Target, a fungal (Basidiomycota) RRM domain-containing protein: MPDKYQPPNKILFIQNLPENAGKDALEVLFKQYPNLVEVRTIPGRSNTTFVEYVDATSSGVAKDALHNYKFDGKHKIKVTFAKQ

Starting binder, a nanobody: QVQLVESGGGSVQAGGSLRLSCAASGQGRPIFNYGWFRQAPGKEREGVAALNLVTRSTYYADSVKGRFTVSLDNAKNTVYLQMNSLKPEDTALYYCAAGRNFNVELLSPEDVDYWGQGTQVTVSA

In silico complex, binder last:
Amino acid sequence: MPDKYQPPNKILFIQNLPENAGKDALEVLFKQYPNLVEVRTIPGRSNTTFVEYVDATSSGVAKDALHNYKFDGKHKIKVTFAKQ
Amino acid sequence: QVQLVESGGGSVQAGGSLRLSCAASGQGRPIFNYGWFRQAPGKEREGVAALNLVTRSTYYADSVKGRFTVSLDNAKNTVYLQMNSLKPEDTALYYCAAGRNFNVELLSPEDVDYWGQGTQVTVSA
Repeated sequence: MPDKYQPPNKILFIQNLPENAGKDALEVLFKQYPNLVEVRTIPGRSNTTFVEYVDATSSGVAKDALHNYKFDGKHKIKVTFAKQ
Repeated sequence: QVQLVESGGGSVQAGGSLRLSCAASGQGRPIFNYGWFRQAPGKEREGVAALNLVTRSTYYADSVKGRFTVSLDNAKNTVYLQMNSLKPEDTALYYCAAGRNFNVELLSPEDVDYWGQGTQVTVSA
């Protein structure tokens, strides 16, 4: 089924991360796309994180590049705009 | 485009150590894996070590396991290969590699999106 539509947002919601994904590794991954502001991990929820860019155009570039790539040959990273 | 620039190669006596560096820059396809490959004269290019950014898993060829260590400096966007207890058989041109999908067990060159130009390592008896 298609994911629920969310309008463009400077903040991304990242899902399907392995439990041991750390903030530092995620910063390296998302720094590959311009204008990264912050990676915000959620205490107690290691499989999700929020990632903020300067604006929705910048976050959209990262989303389009990263969404649905297999990071371990098996599981796909899910990258969506965060809910307002 | 992503650019990979190796440094740290050179000549060393057997039993010595070298640390190779690979600085990554530019923009391109997403990178989930970094790796090191080598090619000795008259031999095919072979995988040496790899690191997955998301799972934090590392992988090593049997011939280097316990002697070589791959690591990443997040702040410098630089991948290292620490090579200890070097042998003459380690003599090769060493290449940095990056890509979206490395086959975890094979370190396959077919899955590499970006290659460096290589840095020479020579180990004398």

The site spanned two helical stretches of the target, bearing Val28, Leu29, Gln32 and Leu66, and adjoining loops bearing Pro34, Tyr69 and Phe71. The binder's CDR1 lay across these, while its CDR2 reached target Val28 and Phe71 and its CDR3 touched target Tyr69.

All structures and binding effects described here were computed, not measured. Numbering is sequential along each chain, not by an antibody scheme. Mutations were always in the binder, and each trial was compared with the template, the best design up to that point.

## Trial 1

Gln27→Tyr/Ile31→Val gave much higher predicted affinity and became the template. Gln27 had touched only target Pro34, whereas the tyrosine also packed against target Tyr33 and Val61, a plausible fit for a broad ring. Val31 kept the backbone hydrogen bond to target Gln32. The binder also shifted, bringing its Pro30 onto target Leu29 and its Phe32 onto target Val28, so neither mutation can take sole credit.

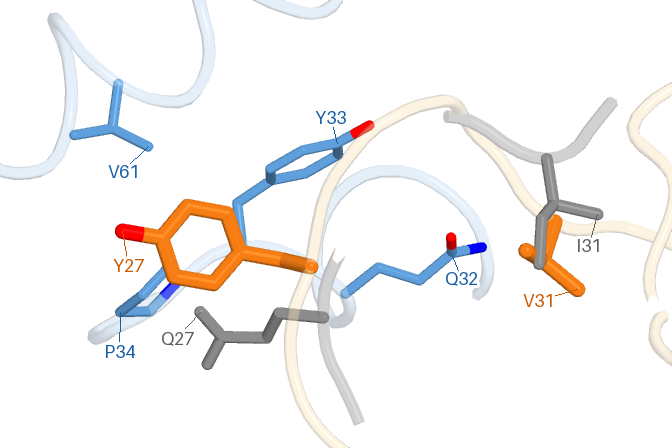
Gln27→Tyr/Ile31→Val near target Gln32, Tyr33, Pro34 and Val61, with old side chains gray, new ones orange and target residues blue. The close-ups each come from a single predicted structure, whose polar contacts are dashed; only those that persist from model to model count as bonds in the text.

## Trial 2

With Pro30→Phe/Val31→Asp/Phe32→Val/Leu53→Arg, computed binding went down sharply. No reliable bound arrangement emerged. The template's Pro30, Phe32 and Leu53 had together covered target Val28, Leu29, Tyr69 and Phe71. Reshaping that nonpolar contact while adding two charges may have been too disruptive.

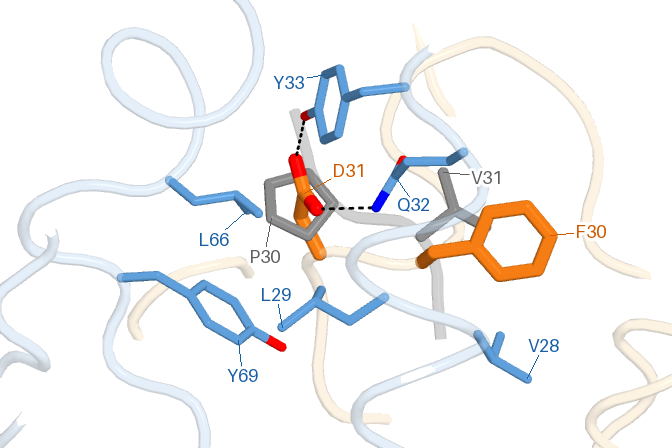
Pro30→Phe and Val31→Asp beside target Leu29, Gln32, Leu66 and Tyr69.

## Trial 3

Tyr27→Phe/Pro30→Glu was expected to reduce affinity greatly, and the binder's placement became uncertain. Phenylalanine preserved the ring at 27, so suspicion falls more on Glu30, which put a charge where proline had rested against target Leu29 and Tyr69.

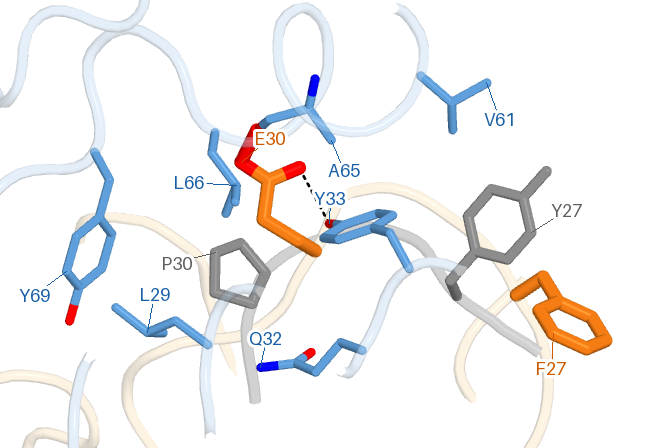
Tyr27→Phe/Pro30→Glu with target Leu29, Tyr33, Val61 and Tyr69.

## Trial 4

Predicted affinity was far lower for Pro30→Phe/Arg100→Val, again without a dependable pose. Arg100 had only grazed target Tyr69, making Pro30 the likelier loss. Proline restrains the backbone and is compact, two properties that phenylalanine lacks.

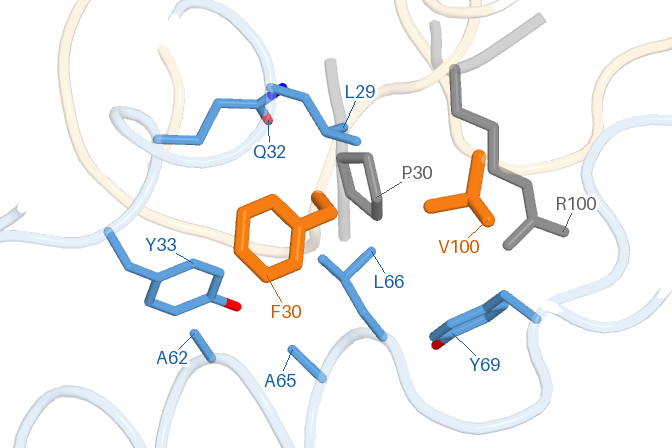
Pro30→Phe/Arg100→Val near target Leu29, Leu66 and Tyr69.

## Trial 5

Tyr27→Glu/Phe32→Trp sent computed binding steeply down and left the complex ill-defined. Glutamate removed the ring lying on target Tyr33, Pro34 and Val61. Tryptophan may also have crowded the space that Phe32 had filled among target Val28, Leu29, Tyr69 and Phe71.

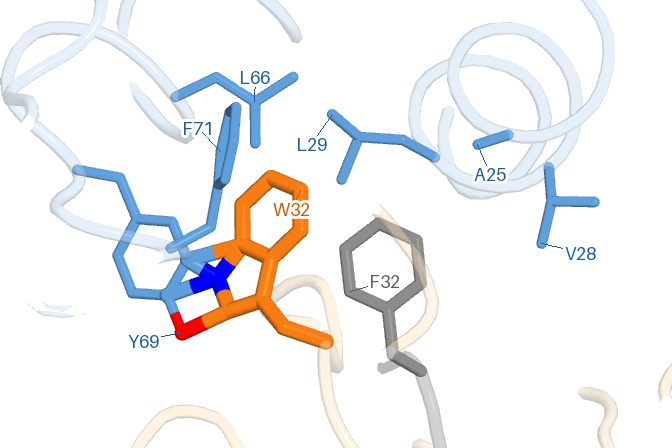
Phe32→Trp among target Val28, Leu29, Tyr69 and Phe71.

## Trial 6

Val54→Ile/Phe102→Met made predicted affinity much lower. Ile54 packed on target Ala25 and Val28 just as valine had, and Met102 settled against target Phe71, which Phe102 had scarcely reached. These contacts did not explain the drop.

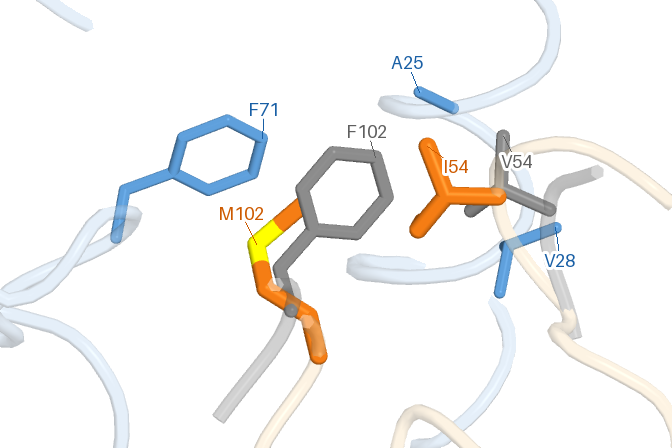
Val54→Ile/Phe102→Met beside target Ala25, Val28 and Phe71.

## Trial 7

A large reduction in affinity was expected from Val31→Asn/Val54→Tyr, which could not be placed reliably. Val31 had bonded to target Gln32 through its backbone, something asparagine could in principle retain. Tyrosine, however, was perhaps too bulky for Val54's place against target Ala25 and Val28.

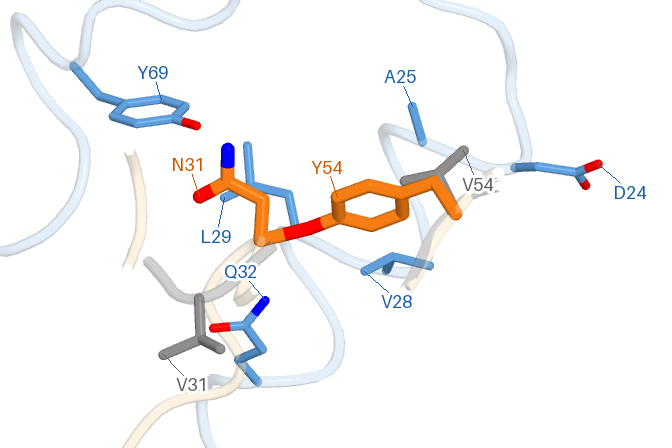
Val31→Asn/Val54→Tyr laid onto the template's pose, near target Ala25, Val28 and Gln32.

## Trial 8

Computed binding went far down with Tyr27→Asp/Phe32→Leu, and no clear binding mode remained. Both rings had packed against aromatic and aliphatic target residues. Leucine at least stayed nonpolar, whereas short, charged aspartate seemed poorly suited to covering target Tyr33, Pro34 and Val61.

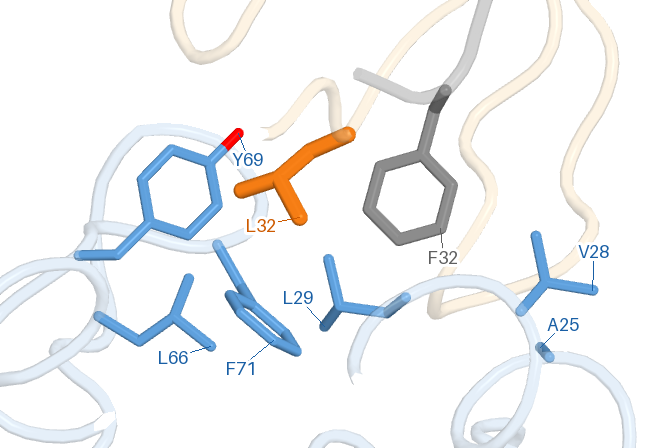
Phe32→Leu with target Val28, Leu29, Tyr69 and Phe71.

## Trial 9

For Val31→Pro/Leu53→Phe, predicted affinity was much lower and the pose was unresolved. Proline has no backbone NH and restricts loop geometry, so it may have disturbed the hydrogen bond to target Gln32. Phenylalanine also added bulk where Leu53 had met target Val28.

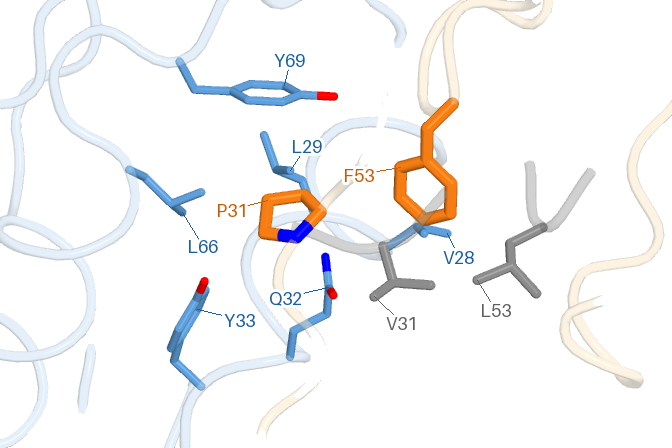
Val31→Pro/Leu53→Phe near target Val28, Leu29 and Gln32.

## Trial 10

Tyr27→Glu/Arg100→Gly was expected to reduce affinity substantially. Glu27 kept target Pro34 but lost Tyr33 and Val61, while Gly100 only brushed target Tyr69 and Lys70. The binder shifted, and its Pro30, Phe32 and Val54 each lost a packing partner. New contacts from binder Asn52 and Leu53 apparently did not compensate.

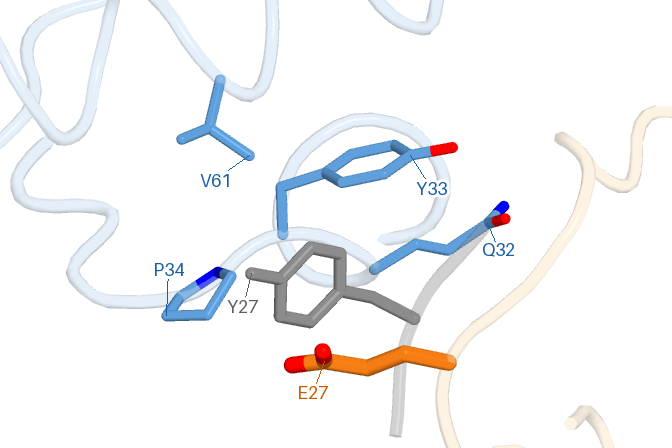
Tyr27→Glu beside target Tyr33, Pro34 and Val61.

## Trial 11

Tyr27→Lys/Leu53→Ala drove computed binding well down, leaving no trustworthy pose. Lysine replaced the flat ring on target Tyr33, Pro34 and Val61 with a flexible, charged chain, and alanine shortened the side chain that had reached target Val28. Either could have mattered.

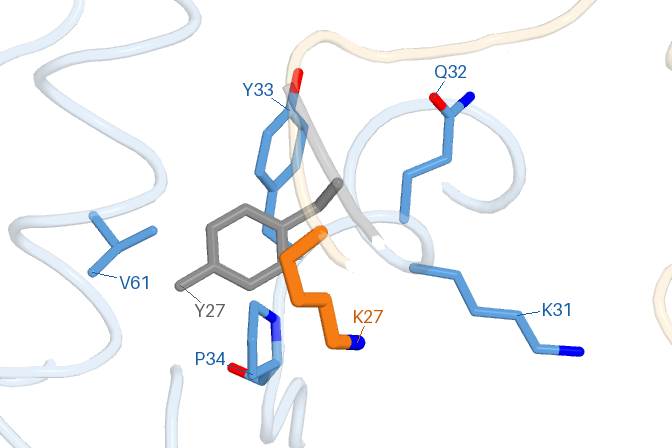
Tyr27→Lys laid onto the template's pose, near target Tyr33, Pro34 and Val61.

## Trial 12

Predicted affinity was essentially unchanged by Tyr27→Gln/Arg100→Thr, and the template stayed. Gln27 held target Tyr33 and Pro34 but lost Val61. Where arginine had hardly touched target Tyr69, Thr100 hydrogen-bonded to it through both backbone and side chain. In the shifted pose this may have offset the lost packing, so tyrosine at 27 was not indispensable.

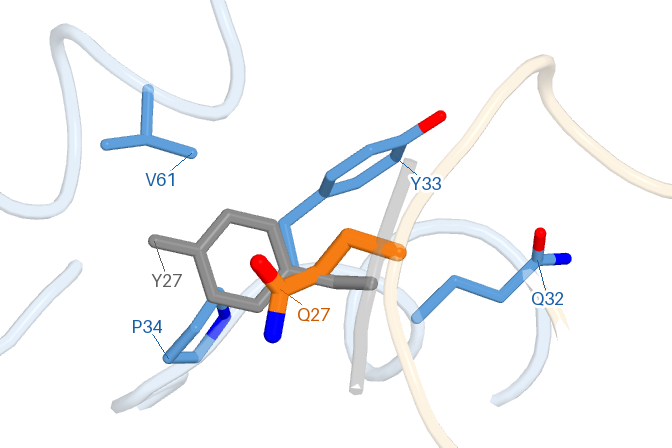
Tyr27→Gln with target Tyr33, Pro34 and Val61.

## Trial 13

Phe32→Ile/Asn103→Lys gave lower predicted affinity. Ile32 retained target Leu29, Tyr69 and Phe71 but no longer reached Val28, and binder Pro30 lost target Leu29. Neither residue at 103 made steady contact, so thinner packing around CDR1 was a possible cause.

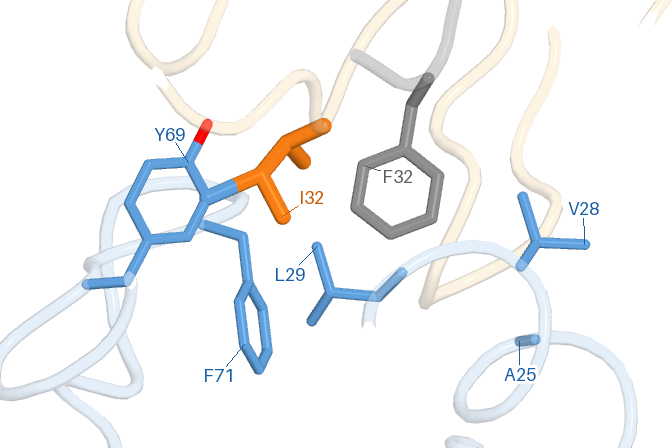
Phe32→Ile among target Val28, Leu29, Tyr69 and Phe71.

## Trial 14

With Gly28→Asp/Leu53→Val, computed binding went down heavily and the binder found no convincing position. Gly28 had made a backbone hydrogen bond to target Tyr33, possibly using a conformation that is easier for glycine. Valine also offered less reach toward target Val28 than Leu53 had.

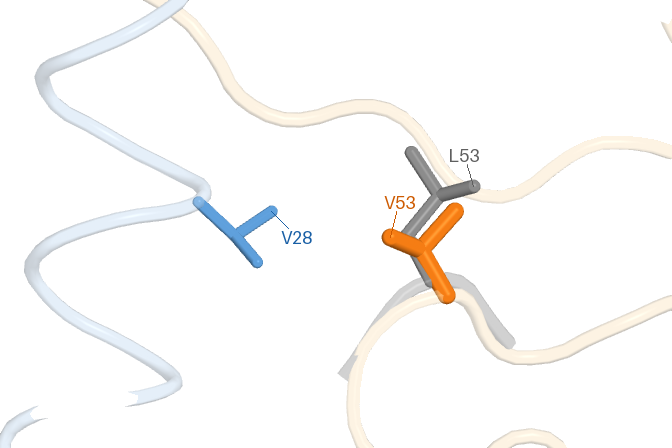
Leu53→Val laid onto the template's pose, beside target Val28.

## Trial 15

Tyr27→Gln/Asn103→Asp was expected to reduce affinity markedly, and its pose was unreliable. Glutamine at 27 had been tolerated alongside Thr100, but here nothing obvious made up for the ring's packing on target Tyr33, Pro34 and Val61. Asn103 had lacked a steady partner, though the added negative charge could also have contributed.

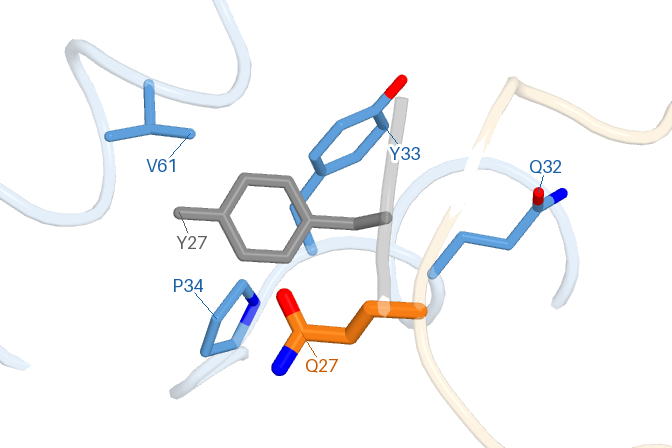
Tyr27→Gln near target Gln32, Tyr33, Pro34 and Val61.

## Trial 16

Phe32→Ala/Asn33→Glu/Val54→Ala/Arg100→Pro gave higher predicted affinity and became the template. Ala32 gave up the ring's packing and merely skimmed target Tyr69, while Ala54 kept target Ala25 but lost Val28. Binder position 33 still had no steady partner.

Pro100 gained a backbone hydrogen bond to target Tyr69, and binder Phe102 now packed on target Ala25, Val28, Leu29 and Phe71. The smaller side chains may have let CDR3 take over much of Phe32's former patch, although no mutation was tested alone.

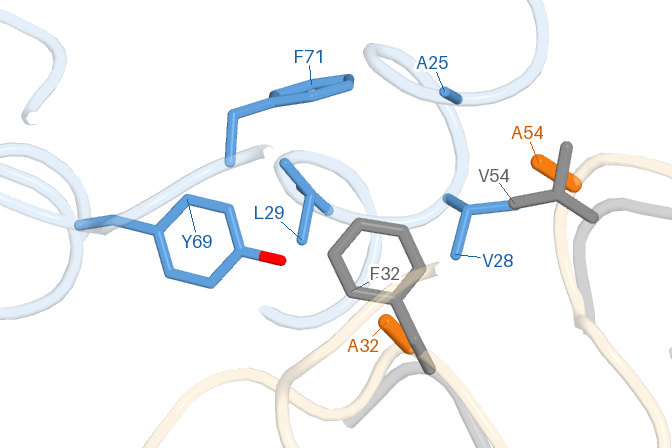
Phe32→Ala and Val54→Ala with target Ala25, Val28, Leu29, Tyr69 and Phe71.

## Trial 17

Computed binding went up with Phe102→Arg/Asn103→Ser, and both were kept. Arg102 had no steady contact in place of the ring's packing, while Ser103 lightly touched target Asp72, Gly73 and Lys74, where asparagine had grazed only Asp72.

The binder moved, and its Pro100 lost the bond to target Tyr69. Binder Pro30 and Ala32 each formed a backbone hydrogen bond to that tyrosine instead, and Ala32 packed against it. The benefit therefore probably came from reseating CDR1 more than from contacts made by the new side chains.

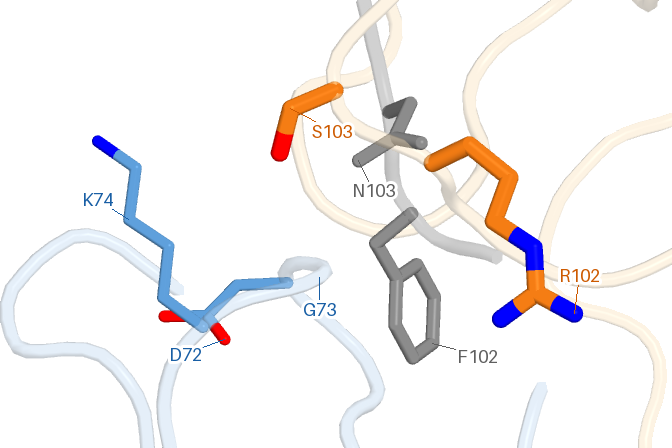
Phe102→Arg/Asn103→Ser near target Asp72, Gly73 and Lys74, with the old binder laid onto the new pose.

## The final design

The design from trial 17 was the best overall, with a confidently modelled interface and far higher predicted affinity than the start. It carried Gln27→Tyr/Ile31→Val/Phe32→Ala/Asn33→Glu/Val54→Ala/Arg100→Pro/Phe102→Arg/Asn103→Ser.

Final sequence: QVQLVESGGGSVQAGGSLRLSCAASGYGRPVAEYGWFRQAPGKEREGVAALNLATRSTYYADSVKGRFTVSLDNAKNTVYLQMNSLKPEDTALYYCAAGPNRSVELLSPEDVDYWGQGTQVTVSA

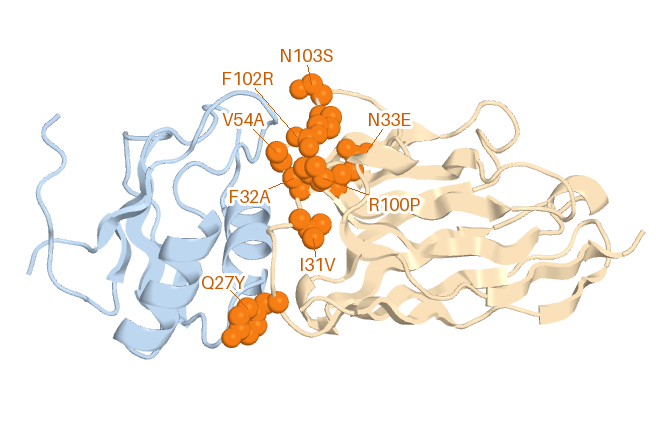
The whole final complex, with the target pale blue, the binder pale orange and side chains that differ from the start as orange spheres.

The predictions favored an interface carried by CDR1: Tyr27 on target Tyr33, Pro34 and Val61, compact Pro30 on target Leu66 and Tyr69, and backbone hydrogen bonds from Gly28, Val31, Pro30 and Ala32 to target Tyr33, Gln32 and Tyr69. Small side chains at binder 32 and 54 suited target Phe71, at least alongside the CDR3 mutations, while nonpolar Leu53 covered target Val28 and Phe71. Binder Asn101 hydrogen-bonded to the backbone of target Phe71 and Asp72, and framework Leu72, Asn74 and Asn77 added contacts around target Val28 and Lys31.

The predictions argued against charge at binder 27, replacing Gly28, Pro30 or Leu53, proline at 31, and extra bulk at 32 or 54. Since every trial combined mutations, these cautions remain inferences about individual positions.